Scientist: Which surface of the target, a DUF1273 domain-containing protein, does this nanobody cover?

The target is MSDFSSVESKVEQLISTLLTHHQHVDFLVGRNGDFDLLVTAAIKRWQSQTHSDACSLIWMLPYPTAELQTHLFDFEAYYDDIEVCQTAAQAHPKQAFQIRNREMVERSNLVVFYVAHSHGGAYQTLCYARKRGKALVNLAFPE

The starting nanobody is QVQLQESGGGLVQAGGSLRLSCAASGNVSVRGIVGWYRQAPGKEREFVAAILRKGDGVYADSVKGRFTISRDNAKNTVYLQMNSLKPEDTAVYYCASGGYGYWGQGTQVTVSS

A model of the two together, with the target as the first chain:
């Protein structure tokens, strides 16, 4: 992700727009790349600044990770909830992240991406969301 | 003053079972994340299992399939059911409640061959 500040501004505006138009928003996030962490930090900043419980920051994992086990209570303090995708947890580790990503798509009303290239796991998830007819936004493009 | 109290430890033969309890009292609740850890002599304390807010269990690889964590909110207690015990499971077992820094006093589990 080559333009952190521009993407950060787009994410902050998207969060503000969603929370203006909805009484409550659940944000399902991963911890699998720079975009995930950028979005998560933006949501945390919004929660801190507003002192509002109008949104929930939910980390969805494909399986219990060493990171979770090592920092369990730090993550409890940081996220509003932590969930394990059970179907992904029962699958082979190499397939688990795509299964988790598909479950996040299925569960969501809106899916937000940063996909600049037509390859990779995030691109595959975007293609899945399109095939499923989900509302989506790709922040790698102006519109 | 504020207490997490482990119980249910003891001596058991390999292949046997034990059920540990972590009872919270005072202002301490088990409705959040509660973890079980263990420490064998001369070793670092290690993660065993945790129960998440929604009830999902998280397990270390060494105990997965043999141990089951559960919660009874009415009794303010978390349980660790330990089956197919091995001598390597011998340790003092501690429960911890996240966010608040609460730890129990520990309960000894000894698995004899």
């Amino acid at each position: 992700m080559s333009d952190f500040s521009s993407v950060e501004s787009k994410v902050e505006q998207l969060i503000s727009t969603l929370l203006t138009h909805h009484q409550h928003v659940d944000f399902l996030v991963g911890r699998n790349g720079d975009f995930d962490l950028l979005v998560t930090a933006a949501i945390k900043r919004w929660q801190s600044q507003t002192h509002s419980d109008a949104c929930s920051l939910i980390w969805m994992l494909p399986y219990p990770t060493a990171e979770l086990q090592t920092h369990l209570f730090d993550f409890e303090a940081y996220y509003d909830d932590i969930e394990v995708c059970q179907t992904a947890a029962q699958a082979h580790p190499k397939q688990a992240f795509q299964i988790r990503n598909r479950e996040m798509v299925e569960r969501s009303n809106l899916v937000v991406f940063y996909v600049a290239h037509s390859h990779g796991g995030a691109y595959q998830t975007l293609c899945y969301a399109r095939k499923r007819g989900k509302a989506l936004v790709n922040l790698a493009f102006p519109e | 003053q504020v207490q997490l109290q482990e119980s249910g430890g003891g001596l058991v033969q390999a292949g046997g079972s034990l059920r540990l309890s972590c009872a919270a009292s005072g202002n301490v609740s088990v409705r959040g994340i509660v973890g079980w850890y263990r420490q064998a002599p001369g070793k670092e304390r290690e993660f065993v299992a945790a129960i998440l807010r929604k009830g999902d269990g998280v397990y270390a690889d060494s105990v997965k399939g043999r141990f089951t964590i559960s919660r009874d909110n009415a009794k303010n207690t978390v349980y660790l059911q330990m089956n197919s015990l091995k001598p390597e499971d011998t340790a003092v077992y501690y429960c911890a409640s996240g966010g608040y820094g609460y730890w129990g006093q520990g309960t000894q589990v000894t698995v004899s061959s």

Colleague: It covers a helical patch around target Leu72, Phe73 and Glu76, and a neighbouring strand that includes Asp81 and Ile82. All structures and shifts in binding here are computed, with no measurement to confirm them. Numbering is sequential along each chain, not by an antibody scheme.

Scientist: Does the binder change p.Arg53Lys help or hurt?

Colleague: It is predicted to help. In CDR2, Arg53 forms a salt bridge with target Glu76, whereas lysine hydrogen-bonds to the backbone of target Asp80. The shorter cation may suit that partner better. This variant becomes the incumbent, the best design so far, on which further changes are made.

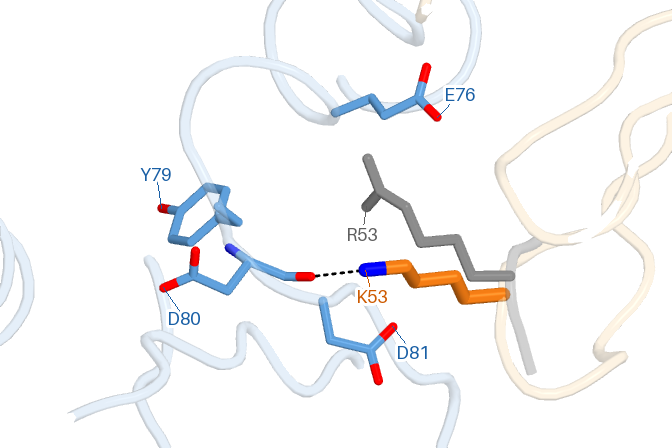
The p.Arg53Lys change, old side chain gray and new orange, with target Glu76, Tyr79, Asp80 and Asp81 in blue. These views use one predicted model apiece and draw its polar contacts as dashes; the text counts only contacts that most of the models share.

Scientist: Is p.Ile33Trp + p.Tyr59Val deleterious to predicted binding?

Colleague: Yes, severely. Ile33 in CDR1 rests against target Leu72, Phe73 and Glu76, its backbone hydrogen-bonding to Glu76. Tyr59 in CDR2 makes a backbone hydrogen bond to target Gln69. The variant has no reliable modelled placement. Tryptophan may be too bulky, but either change could be responsible.

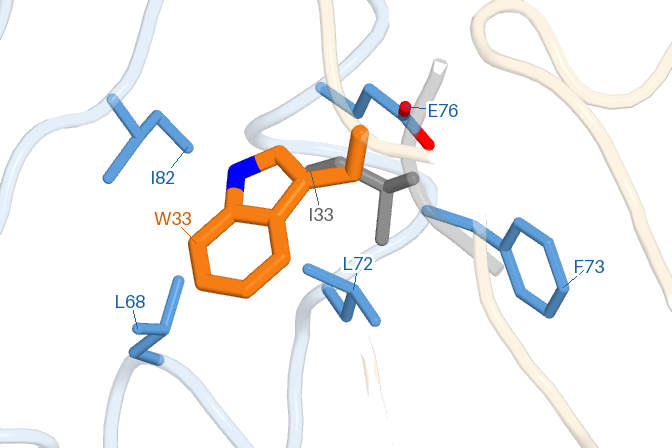
The p.Ile33Trp change beside target Leu72, Phe73 and Glu76.

Scientist: Is the p.Ala50Gly + p.Gly98Trp variant expected to bind more tightly than the incumbent?

Colleague: No, far less tightly. Ala50 in CDR2 contacts target Leu72, and Gly98 in CDR3 grazes target Phe73 and Glu76. With no convincing complex to inspect, I can only suggest lost methyl packing or crowding by the indole ring.

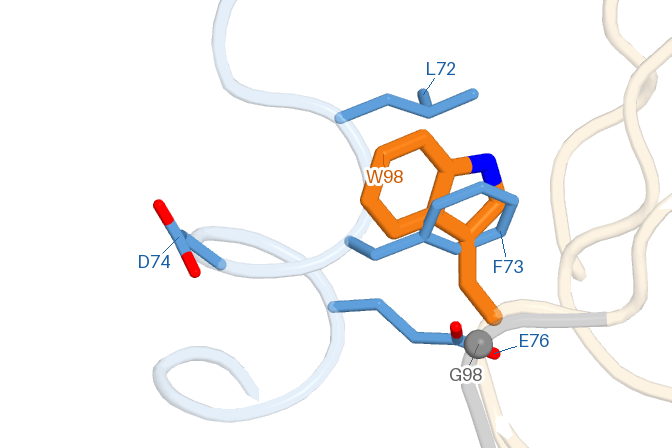
The p.Gly98Trp change, overlaid on the earlier design's pose, with target Leu72, Phe73, Asp74 and Glu76.

Scientist: Does p.Ile33Pro + p.Lys53Arg sacrifice computed binding strength?

Colleague: Yes, a great deal. Ile33's helix packing and Lys53's bond to target Asp80 give way to an uncertain arrangement. Arginine merely restores the starting residue, so suspicion falls mainly on proline, which constrains the backbone and lacks an amide hydrogen.

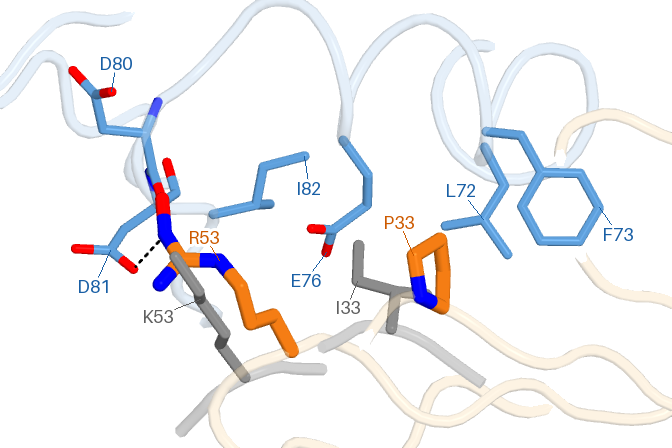
The p.Ile33Pro + p.Lys53Arg changes with target Leu72, Phe73, Glu76 and Asp80.

Scientist: Does p.Gly35Phe + p.Ser97Phe help or hurt?

Colleague: It hurts badly in the prediction. Gly35 in CDR1 and Ser97 in CDR3 only brush target Phe73, and the variant cannot be placed with confidence. Two added rings might crowd the interface or disturb the nanobody's own packing.

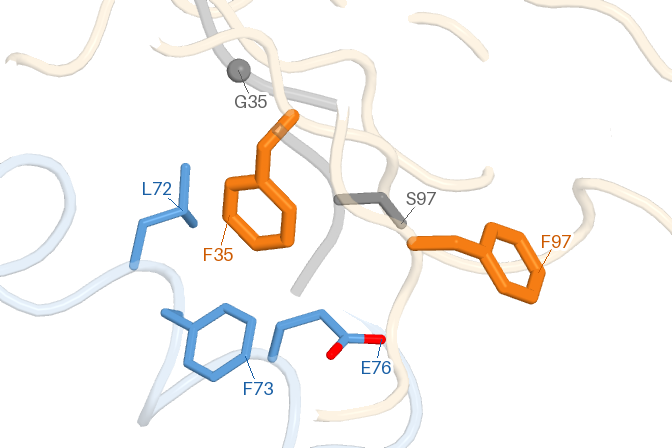
The p.Gly35Phe + p.Ser97Phe changes with target Leu72, Phe73 and Glu76.

Scientist: Is p.Ile33Leu + p.Lys54Asn deleterious to modelled binding?

Colleague: Yes, strongly. Lys54 in CDR2 forms salt bridges with target Asp81 and Glu83, which neutral asparagine cannot do. Leucine stays hydrophobic but branches farther from the backbone than Ile33, perhaps fitting the target helix poorly. The new contacts are uncertain, and the two effects cannot be separated.

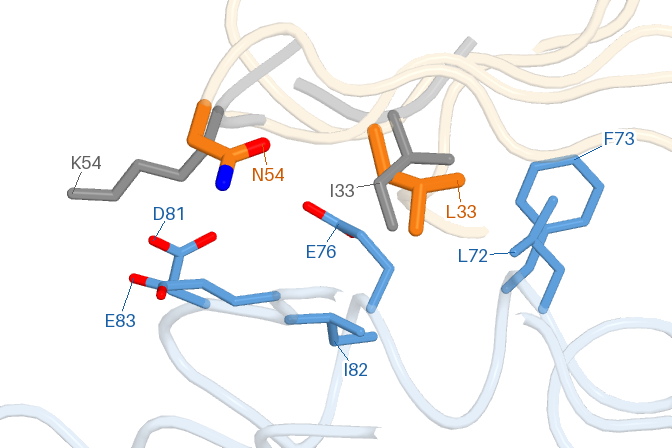
The p.Ile33Leu + p.Lys54Asn changes with target Leu72, Phe73, Asp81 and Glu83.

Scientist: Is the p.Ile33Asp variant predicted to bind more tightly than the incumbent?

Colleague: No, much less tightly. No dependable complex emerges, but this change does isolate binder position 33. Aspartate probably fails because it puts a charge against hydrophobic target Leu72 and Phe73, next to the like-charged Glu76.

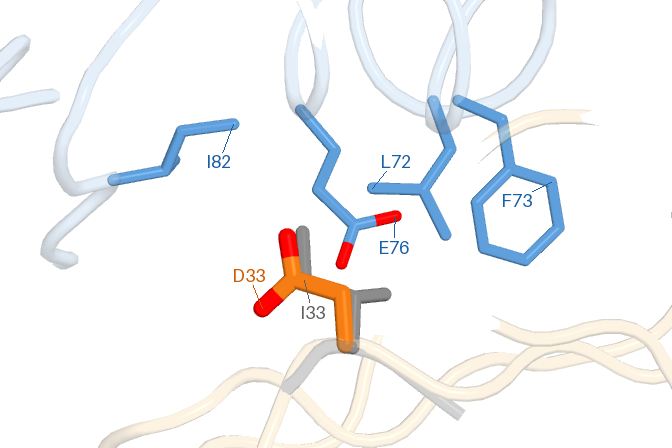
The p.Ile33Asp change with target Leu72, Phe73, Glu76 and Ile82.

Scientist: Does p.Ile33Ser + p.Ser97Gly sacrifice predicted strength?

Colleague: Yes, heavily. Small, polar serine would offer little of Ile33's packing against the target helix, while glycine could loosen CDR3 near target Phe73. Both are inferences, since the variant's position on the target is unresolved.

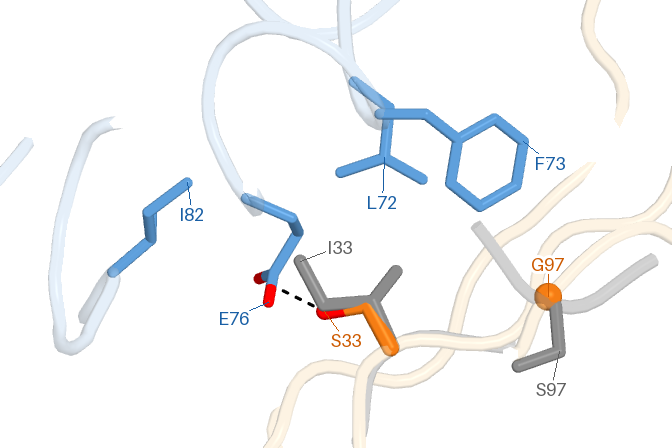
The p.Ile33Ser + p.Ser97Gly changes with target Leu72, Phe73 and Glu76.

Scientist: Does p.Lys54Tyr + p.Gly98Ser help or hurt?

Colleague: It is computed to hurt greatly. Tyrosine gives up the charge that pairs with target Asp81 and Glu83, and serine adds a side chain where Gly98 skims the target helix. Either could matter, and there is no trustworthy pose to consult.

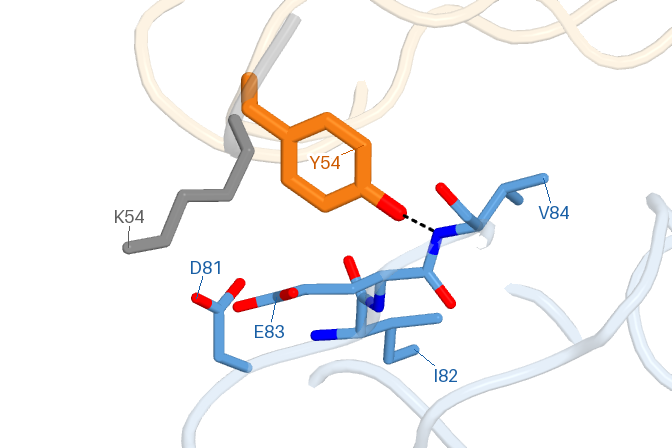
The p.Lys54Tyr change with target Asp81, Ile82, Glu83 and Val84.

Scientist: Is p.Asp56Ser + p.Val58Leu deleterious?

Colleague: No, it is predicted to be neutral. In CDR2, Ser56 loses aspartate's hydrogen bond to target Gln86. Leu58 keeps valine's contact with target Pro64 and trades Gln69 for Leu68. The effects may cancel, or both may be small. The incumbent still carries only p.Arg53Lys.

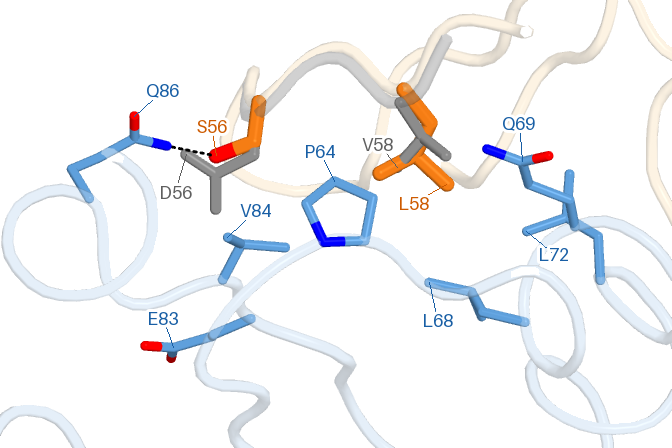
The p.Asp56Ser + p.Val58Leu changes with target Pro64, Leu68, Gln69 and Gln86.

Scientist: Is the p.Val58Ile + p.Ala96Met variant expected to bind more tightly than the incumbent?

Colleague: Yes, more tightly. Ile58 lies against target Pro64 and Leu68, where valine meets Pro64 and Gln69. Met96 in CDR3 contacts target Phe73, as alanine does. Larger hydrophobic side chains may fill these sites better, though neither earns the credit alone. Both are carried forward.

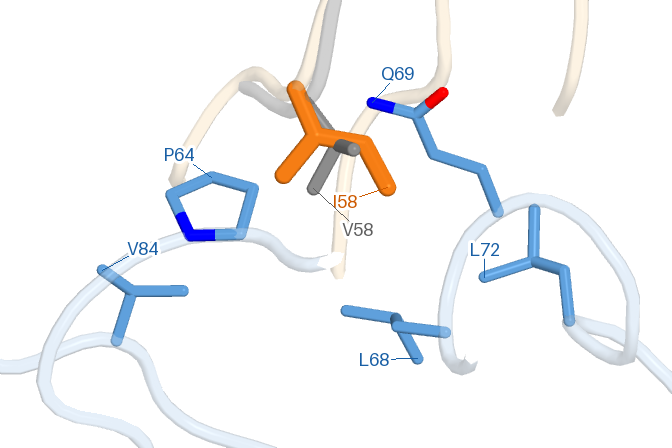
The p.Val58Ile change with target Pro64, Leu68 and Gln69.

Scientist: Does p.Lys54His + p.Asp56Val sacrifice modelled strength?

Colleague: No, it is roughly preserved. His54 loses the salt bridges but still touches target Asp81 and Glu83, hydrogen-bonding to Asp81. It may also ease repulsion from target Arg107. Val56 replaces hydrogen bonds to target Gln86 and the Val84 backbone with packing against both residues. The incumbent stays.

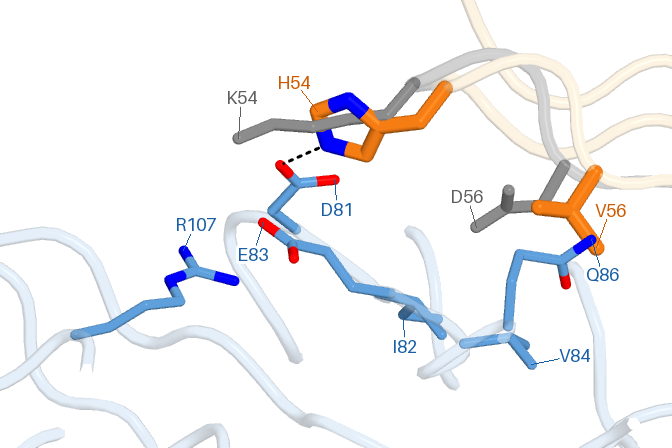
The p.Lys54His + p.Asp56Val changes with target Asp81, Glu83, Val84, Gln86 and Arg107.

Scientist: Does p.Lys54Leu + p.Gly98Ser help or hurt?

Colleague: It hurts predicted binding sharply. Leu54 retains only packing against target Glu83, while Ser98 gains packing against target Phe73 and a hydrogen bond to Glu76. Losing polar contacts at binder position 54 may outweigh those gains, but both variants containing Ser98 fare badly, so serine is also suspect.

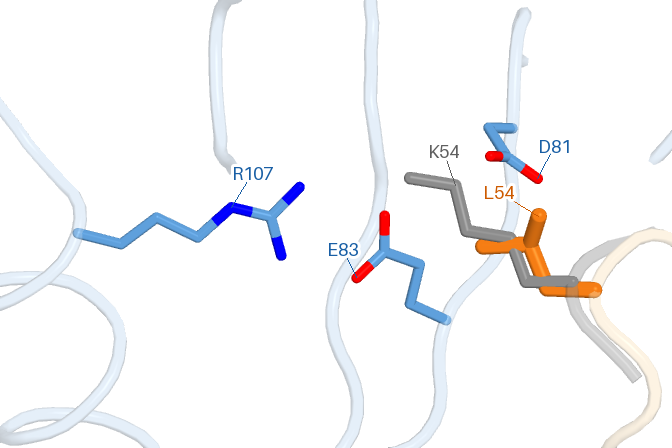
The p.Lys54Leu change with target Asp81, Glu83 and Arg107.

Scientist: Is p.Gly32Arg + p.Gly101Arg deleterious to computed binding?

Colleague: No, it is advantageous. The glycines make little or no steady contact. Arg32 in CDR1 leans on target Glu76 and forms a salt bridge with it, while Arg101 in CDR3 lies against target Phe73 and pairs with Asp74. Binder Lys53 also gains contact with Glu76. Complementing this acidic helix plausibly explains the gain, and both arginines join the incumbent.

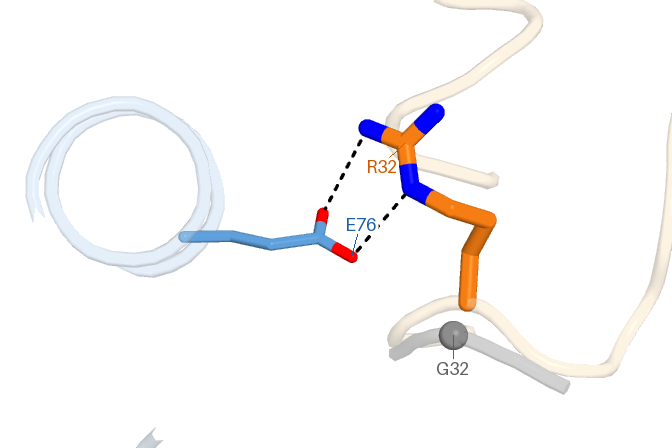
The p.Gly32Arg change with target Glu76.

Scientist: Does p.Ile33Val + p.Ser97Val sacrifice predicted strength?

Colleague: No, it improves. Val33 still nestles against target Leu72, Phe73 and Glu76, without the backbone hydrogen bond, and Val97, like serine, scarcely reaches Phe73. Binder Arg32 and Lys53 lose packing against target Glu76. Target Asp81 gains contact with Lys53 but loses its salt bridge to Lys54. These contacts do not readily explain the improvement. Both changes are kept.

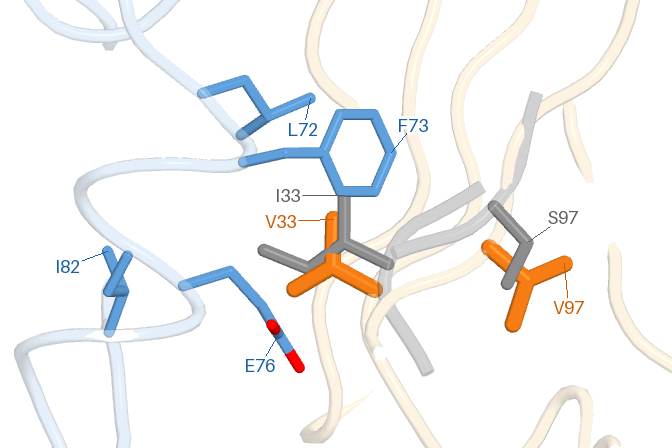
The p.Ile33Val + p.Ser97Val changes with target Leu72, Phe73, Glu76 and Ile82.

Scientist: Which design is best overall?

Colleague: That last variant, which carries p.Gly32Arg + p.Ile33Val + p.Arg53Lys + p.Val58Ile + p.Ala96Met + p.Ser97Val + p.Gly101Arg. It is predicted to be far better than the start, with a confidently modelled interface.

Its sequence is QVQLQESGGGLVQAGGSLRLSCAASGNVSVRRVVGWYRQAPGKEREFVAAILKKGDGIYADSVKGRFTISRDNAKNTVYLQMNSLKPEDTAVYYCMVGGYRYWGQGTQVTVSS

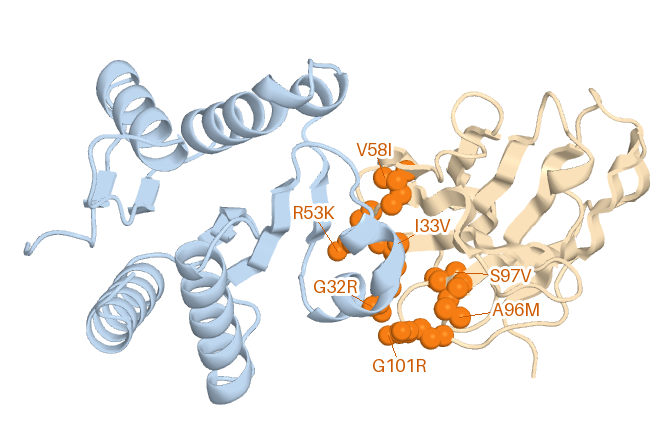
The final complex, target pale blue and binder pale orange, with side chains that differ from the start as orange spheres.

Scientist: What does this target want from a binder?

Colleague: The predictions favor a hydrophobic centre with positive charges around it. At binder position 33, they prefer valine or isoleucine, both branched near the backbone, against target Leu72 and Phe73. Binder Met96 and framework Tyr37 also cover Phe73. Binder Ile58 meets target Pro64 and Leu68, binder Leu52 meets Ile82, and binder Phe47 and Tyr59 hold Gln69.

Around that centre, they favor binder Arg32 and Arg101 facing target Glu76 and Asp74, and binder Lys53 reaching the Asp80 backbone. Binder position 54 seems to need a side chain that bonds to the acidic strand, as lysine and histidine do, while position 56 appears more tolerant.

They argue against aspartate at binder position 33, and probably proline. With less certainty, because the changes come in pairs, they also disfavor tryptophan, leucine or serine there, asparagine, tyrosine or leucine at 54, phenylalanines at 35 and 97, and replacing Gly98.